Edit by edit at a minibinder interface

The target is a polyketide cyclase/dehydrase/lipid transport protein from Actinomycetes.

Target sequence: MMLTTSAVARADLGAAWAVLRDVTDWPRWTASMTTVERLDDGPLRLGSQARIKQPGMPALVWEVTTFEDEAEFSWTNRSPGVRTVGRHLLHRNADGSTRITLELHQTGPIAGLLNLMSGRRNRRYLELEVAGLKAASEAADQG

Starting binder sequence: MTPEERQEVLDTIDLIGRAKEKYGEKGVDAALNDPEIKAKMNAILADPEKAILVDRRVKKVFGQ

Predicted complex (target, then binder):
């Protein structure tokens, strides 16, 4: 199962990336995140872990499994019967704006059941995240 | 899991499938907002044996 959404931020890619990688600040700009707590020190990087609480869900640990500075990062949660990957991709458009693409991938023996039960909420949360990142990036770039 | 529990679980999935066939995604949403169905689905998700069984039926009924 895969969900995807995108938006264009009228902001420089570097500004959008700085907002995106500051993951503990996400609850300030998206209602889809209640808390994001880093479990390690230093800058976000491959192998970094965060405990994330979202409304209606238990707190879960996610690990950064892909990291390309100023381009993309993904993090993965492994729960019984399902592996979930959140991808965050930025692309600089010719006009200087930034395309934000968010993807959610779920695989495993209960992924179908989870999609039936939670697919609408997952889509809503992804939409909140892309809209919040767009707005936060545009605000940051104007400062 | 008793044969009665197994059948009830599978009947619940088939009910949601019929709701989708007749009303599309609005039918699925309505069924999953029903408190009794929601409670059954959450109980299924909490039980690994039931969750795997139900996932197989979900994939069959919904083509996933």
């Amino acid at each position: 199962m895969m969900l995807t959404t995108s938006a264009v931020a009228r902001a420089d890619l570097g500004a959008a990336w700085a907002v995106l990688r500051d993951v503990t600040d996400w609850p300030r700009w998206t209602a889809s995140m209640t808390t994001v707590e880093r479990l390690d020190d230093g800058p976000l990087r491959l192998g970094s872990q965060a405990r994330i609480k979202q409304p209606g869900m238990p707190a879960l640990v996610w690990e950064v499994t892909t990291f390309e500075d100023e381009a993309e990062f993904s993090w993965t949660n492994r729960s019984p019967g399902v592996r979930t990957v959140g991808r965050h991709l930025l692309h600089r458009n010719a006009d200087g704006s930034t395309r934000i693409t968010l993807e959610l991938h779920q695989t495993g023996p209960i992924a179908g059941l989870l999609n039936l039960m939670s697919g609408r909420r997952n889509r809503r949360y992804l939409e909140l995240e892309v809209a919040g990142l767009k707005a936060a990036s545009e605000a940051a770039d104007q400062g | 899991m008793t044969p009665e529990e197994r059948q009830e679980v599978l009947d619940t999935i088939d009910l949601i499938g019929r709701a989708k066939e007749k009303y599309g995604e609005k039918g699925v949403d309505a069924a999953l907002n029903d408190p009794e169905i929601k409670a059954k689905m959450n109980a299924i998700l909490a039980d690994p044996e039931k969750a795997i069984l139900v996932d197989r039926r979900v994939k069959k009924v919904f083509g996933q």

All structures and effects on binding described here come from computation, not from experiment.

Q: What does D29N, in helix 2 of the starting binder, do?

A: Predicted affinity falls sharply. Asp29 rests against the target's Arg120 and forms a salt bridge with it. With asparagine, which is similar in size but neutral, the binder cannot be placed reliably, suggesting that the charge matters. The starting design remains the template, the best design so far and the basis for the next step.

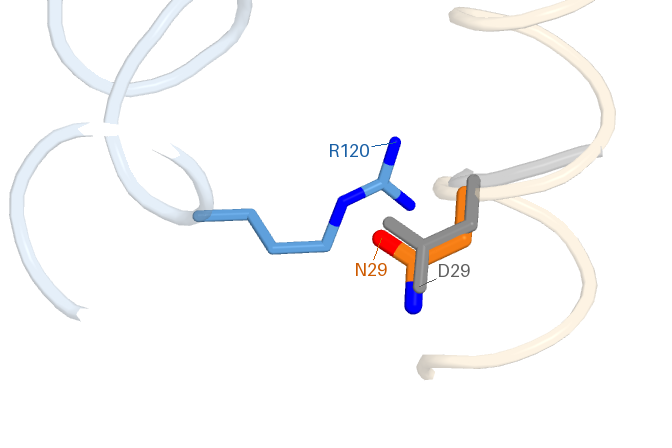
D29N overlaid on the earlier pose near Arg120, with the old side chain gray, the new one orange and target residues blue. Throughout, dashed lines are the polar contacts of just the one model drawn; the text counts only contacts that most of the models share.

Q: How does D55L, in helix 4, fare?

A: It is a large predicted loss. Asp55 touches the target's Pro109 and Ile110 and hydrogen-bonds to the backbone of Gly112 and Leu113, near the start of a helix. Backbone groups at helix ends often need polar partners, a role leucine's side chain cannot fill. No dependable pose emerges, and the edit is dropped.

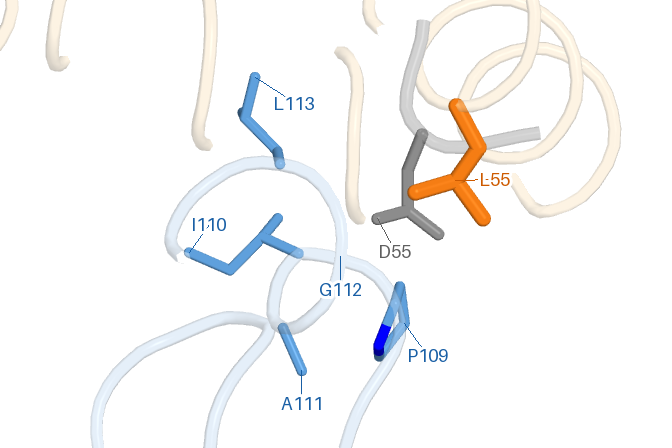
D55L beside target residues Pro109 to Leu113.

Q: What about Q64L, in the loop at the binder's tip?

A: The modelled interface improves, and this variant becomes the template. Gln64 only grazes the target's Gly112 and Asn115, whereas leucine settles against both. Elsewhere, the binder's Asp55 gains a hydrogen bond to the backbone of target Ala111, while its Val54 loses packing against target Leu113. The benefit may come from leucine's own contacts or from these nearby adjustments.

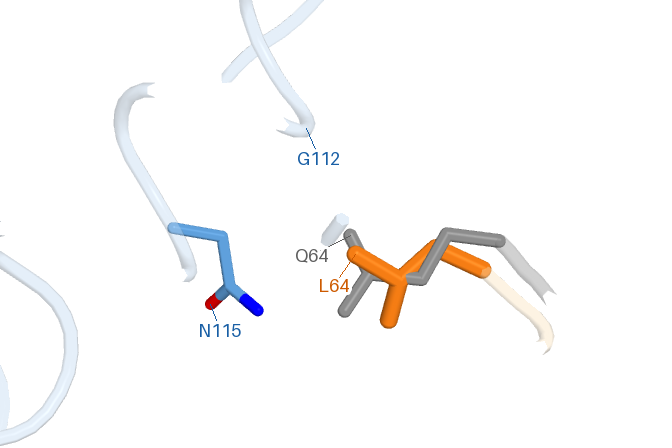
Q64L with the target's Gly112 and Asn115.

Q: What happens with V54Y, in helix 4?

A: The variant is expected to be a much weaker binder, so valine stays. Val54 lies just within reach of the target's Leu113. Tyrosine's large ring may not fit there, although the variant's pose is too uncertain to confirm that.

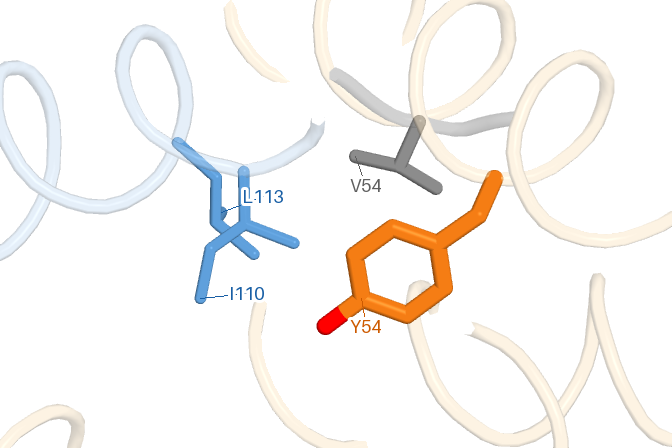
V54Y near the target's Ile110 and Leu113.

Q: What is the effect of V58W, one turn further along helix 4?

A: It is predicted to be very harmful and is discarded. Val58 sits against the target's Gly112 and Leu116. Glycine lets a neighboring helix approach closely, which probably leaves too little room for tryptophan. The variant finds no convincing placement.

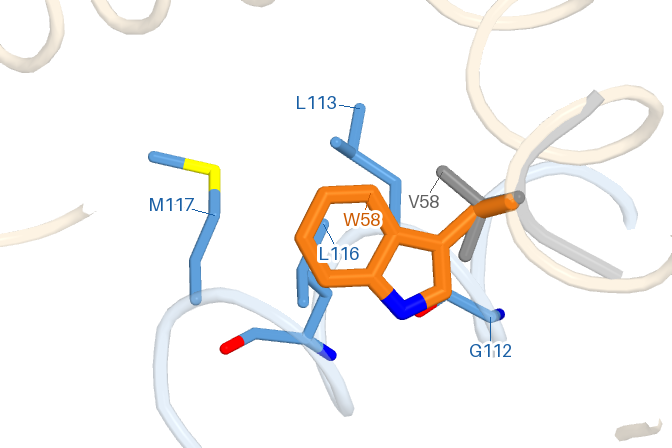
V58W overlaid on the earlier pose, with target Gly112, Leu113, Leu116 and Met117.

Q: And V58T, at the same position?

A: Predicted affinity falls steeply, and Val58 is retained. Threonine has nearly valine's shape but replaces a methyl group with a hydroxyl. No reliable pose results, perhaps because burying a polar group against the target's Gly112 and Leu116 is costly.

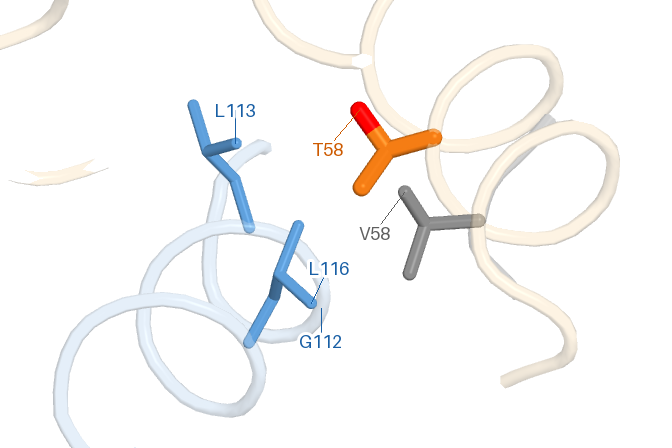
V58T facing the target's Gly112, Leu113 and Leu116.

Q: What do M41I and L45R do together in helix 3?

A: The modelled interface deteriorates badly, and neither edit is kept. Met41 contacts the target's Met117, and isoleucine keeps that contact while adding Leu113. Leu45 lies against the target's Leu113, Leu114 and Met117, but arginine instead touches Ile110 and hydrogen-bonds to the backbone of Pro80. The binder's Asp55 also loses its hold on target Ile110 and Ala111. Giving up leucine's nonpolar packing is a plausible cause, but this step cannot separate the edits.

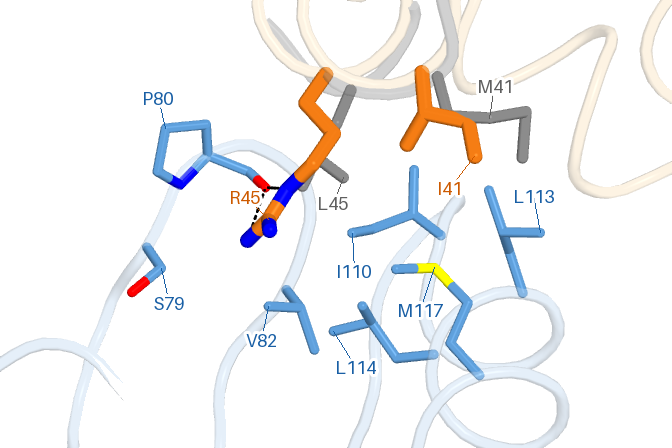
M41I and L45R, with the old binder overlaid on the new pose, near target Pro80, Ile110, Leu113, Leu114 and Met117.

Q: How does D55H, in helix 4, compare with the template?

A: It brings a large predicted loss and is set aside. Asp55 nestles against the target's Pro109, Ile110 and Gly112 and bonds to the backbone from Ala111 to Leu113. Histidine can form hydrogen bonds too, but its bulkier ring may not suit this geometry. Its pose remains unresolved.

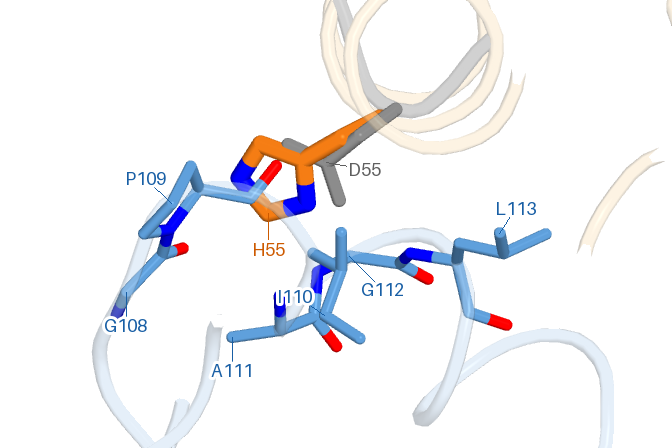
D55H overlaid on the earlier pose, beside target residues Gly108 to Leu113.

Q: What follows from pairing G17A in helix 1 with V58I in helix 4?

A: Predicted affinity falls, so the template stands. Position 17 makes no lasting contact with the target either way. Ile58 adds target Leu113 to valine's partners, Gly112 and Leu116, but the binder's Asp55, Lys59 and Leu64 all lose packing against Gly112. The larger side chain may hold them away, though G17A could also contribute.

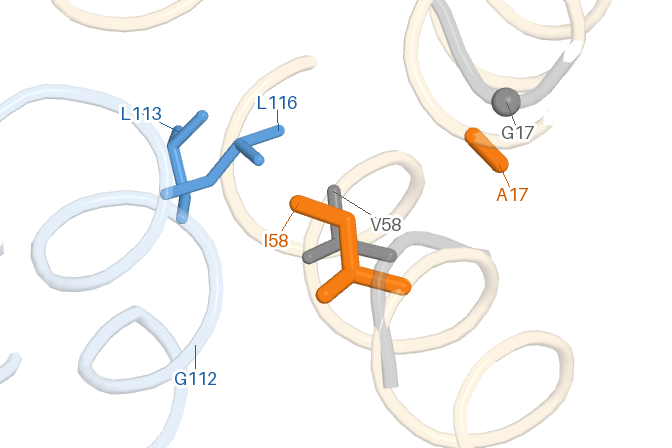
V58I and G17A, with the target's Gly112, Leu113 and Leu116.

Q: What does L32Q do in helix 2?

A: A far weaker binder is expected, and leucine stays. Leu32 meets the target's Leu116 in a hydrophobic contact. Glutamine's polar amide is presumably a poor substitute, and the variant has no trustworthy pose.

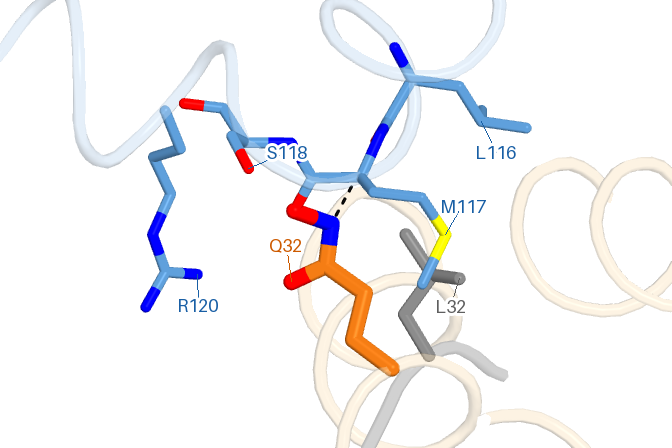
L32Q near the target's Leu116, Met117, Ser118 and Arg120.

Q: How does the binder respond to D29R, in helix 2?

A: The edit is predicted to be strongly harmful and is not adopted. Asp29's salt bridge with target Arg120 disappears, and the binder takes a different pose, in which Arg29 touches target Met117 and hydrogen-bonds to its backbone. Together with D29N, this suggests that the position needs a negative charge.

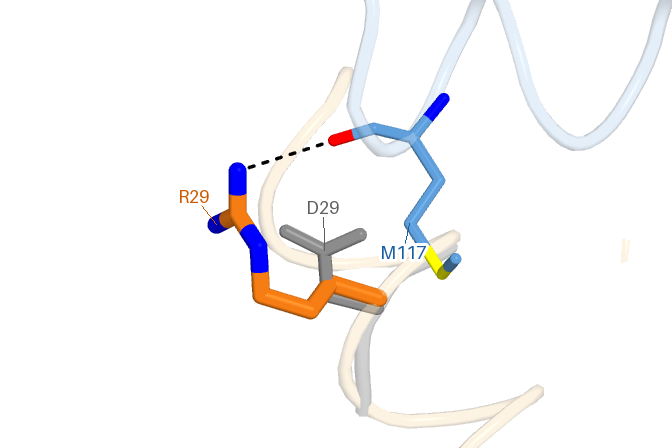
D29R near target Met117, with the old binder overlaid on the new pose.

Q: What about N33D, one turn along the same helix?

A: This is a predicted gain, and Asp33 joins the template. Asn33 has no persistent partner on the target, whereas aspartate forms a salt bridge with target Arg120. The binder's Glu25 and Asp29 also gain salt bridges with target Arg123. A more acidic helix 2 appears to complement these arginines.

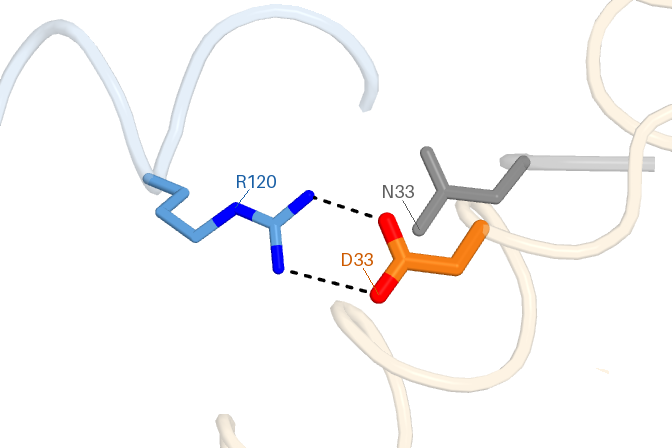
N33D with the target's Arg120.

Q: What comes of combining D29Q in helix 2 with V58Q in helix 4?

A: Predicted affinity falls a long way, and both edits are dropped. In the template, Asp29 touches target Arg120 and pairs with Arg123, while Val58 fits against target Gly112, Leu113 and Leu116. The variant cannot be positioned with confidence. Either the lost charge or the longer, polar side chain at position 58 could be responsible.

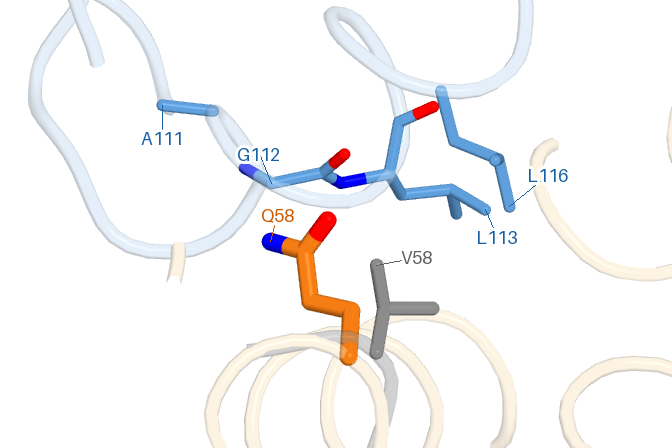
V58Q overlaid on the earlier pose, with target Ala111, Gly112, Leu113 and Leu116.

Q: How does V28K, in helix 2, turn out?

A: Predicted affinity rises, and Lys28 is carried forward. Valine only skims the target's Leu116, while lysine lies against it, probably using the hydrocarbon part of its long side chain. The gain comes even though the salt bridges to target Arg123 vanish and the binder's Leu45 loses packing against target Leu113, so the contacts explain it only in part.

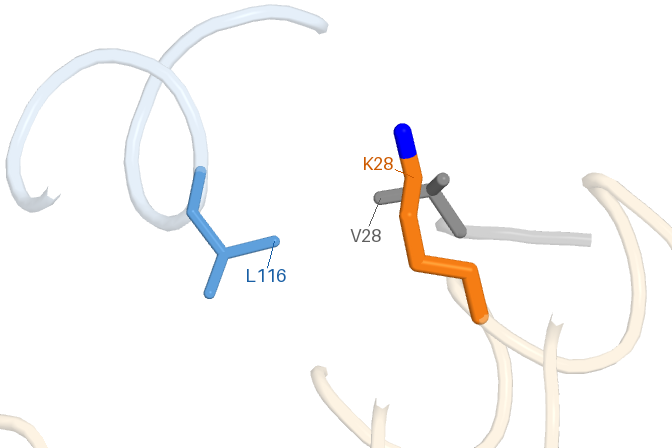
V28K beside the target's Leu116.

Q: What is the result of I44Y, in helix 3?

A: The modelled interface deteriorates greatly, so Ile44 remains. Both side chains make only marginal contact with target Leu113. The binder's Leu45 and Val54 gain packing there, but its Asp55 and Lys59 lose hydrogen bonds to the target backbone at Leu113 and Gly108, respectively. The ring may act indirectly, by disturbing how helix 4 sits.

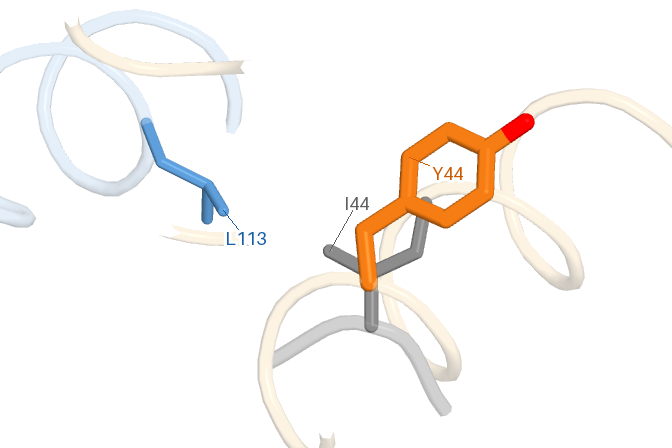
I44Y near the target's Leu113.

Q: And N42R, also in helix 3?

A: It is predicted to be harmless but offers no clear advantage, and the template keeps Asn42. Asparagine and arginine alike only brush the target's Met117, which fits a position at the rim of the interface.

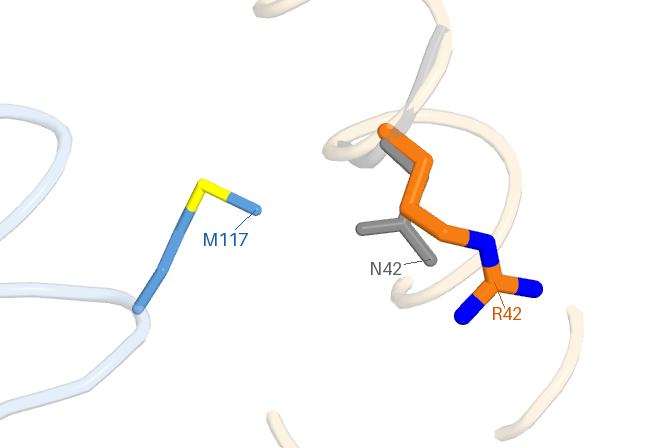
N42R near the target's Met117.

Q: What happens when V54A and D55N are made together in helix 4?

A: The variant is expected to be a stronger binder and becomes the template. Ala54 rests against target Leu113, which valine hardly reaches. Asn55 keeps the hydrogen bonds to the target backbone at Gly112 and Leu113, exchanges the one at Ala111 for one at Pro109, and adds packing against Leu113. The binder's Leu64 also reaches target Leu116, while its Lys59 lets go of target Gly108 and Gly112. Alanine may allow a closer approach, and asparagine can donate a hydrogen bond as well as accept one, but neither edit can be credited alone.

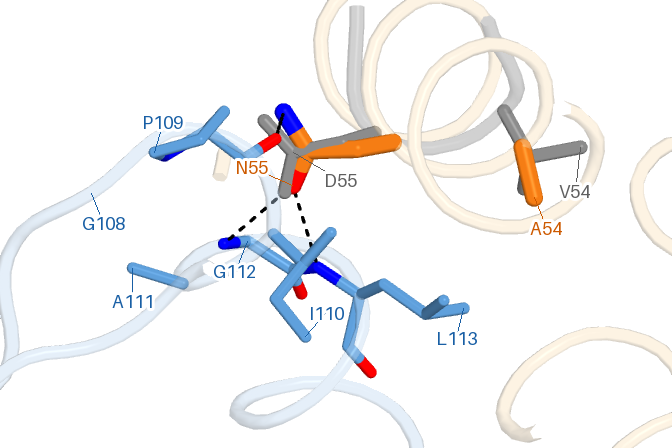
V54A and D55N beside target residues Gly108 to Leu113.

Q: How do I13Y in helix 1 and L32V in helix 2 fare as a pair?

A: They produce a large predicted loss, and neither is kept. Ile13 scarcely meets target Leu113, whereas tyrosine presses against both Leu113 and Leu116. Val32 preserves leucine's contact with target Leu116, but the binder's Val58 loses packing against target Gly112. Crowding by tyrosine or a looser fit from valine is possible, and the contacts do not settle the cause.

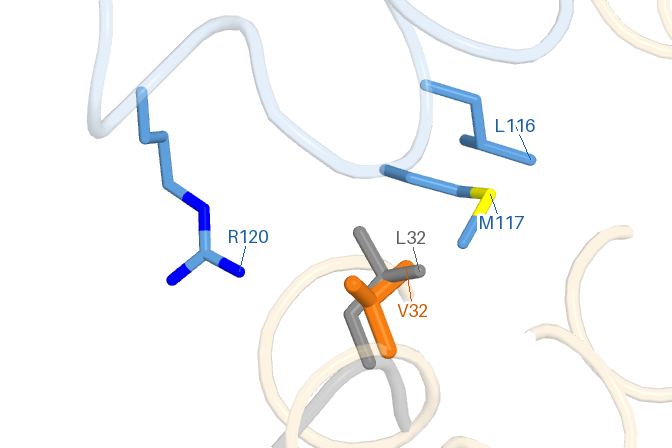
L32V with the target's Leu116, Met117 and Arg120.

Q: What does L64Q do, restoring glutamine at the binder's tip?

A: Predicted affinity is about unchanged, and Leu64 stays. Leucine touches the target's Asn115 and Leu116, while glutamine holds no stable contact. Although Q64L is a predicted gain in the earlier template, leucine's packing seems dispensable in this one, so an edit's value can depend on its surroundings.

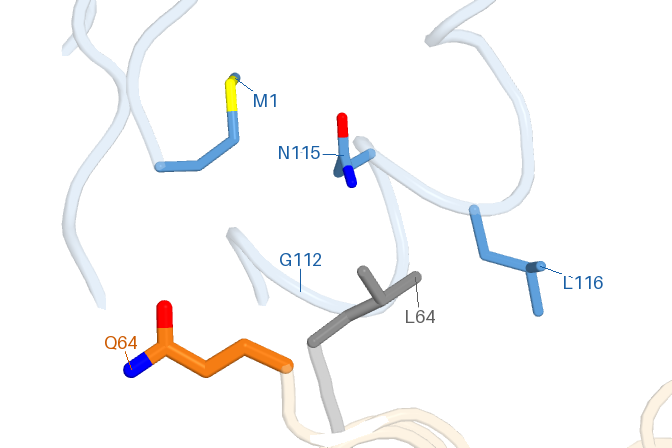
L64Q with the target's Met1, Gly112, Asn115 and Leu116.

The best design overall carries V28K, N33D, V54A, D55N and Q64L. Its interface is modelled with confidence, and it is expected to be a much stronger binder than the starting design.

Final binder sequence: MTPEERQEVLDTIDLIGRAKEKYGEKGKDAALDDPEIKAKMNAILADPEKAILANRRVKKVFGL

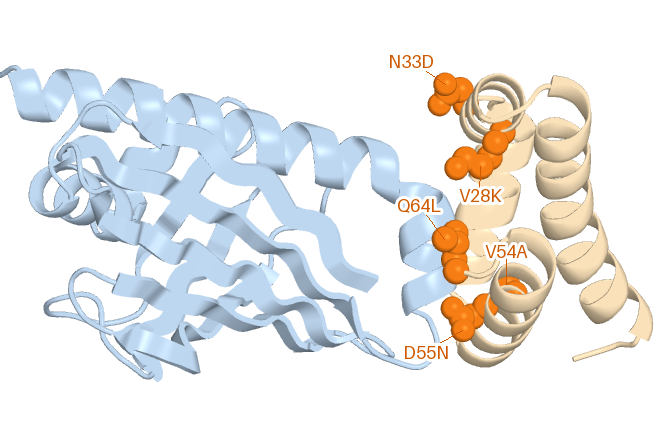
The whole final complex, with the target pale blue, the binder pale orange and side chains that differ from the start as orange spheres.

For this target, the predictions favor a binder that covers the nonpolar helical surface formed by Gly112, Leu113, Leu114, Leu116 and Met117. The binder's Ile16, Leu32, Val58 and Phe62 gather around target Leu116, joined by the long side chain of Lys28, while its Met41 and Leu45 cover target Met117. Position 58 does best with compact, nonpolar valine. Positions 42 and 64 appear more forgiving.

The predictions also favor polar anchors on either side of that surface. Binder position 55 needs a short hydrogen-bonding side chain for the backbone at the start of the target helix, either aspartate or, alongside Ala54, asparagine. Binder positions 29 and 33 do best with aspartates facing target Arg120. The changes to avoid, by these predictions, are removing or reversing the charge at 29, putting polar groups at 32 or 58, placing leucine or histidine at 55, and introducing large aromatic rings at 44, 54 or 58.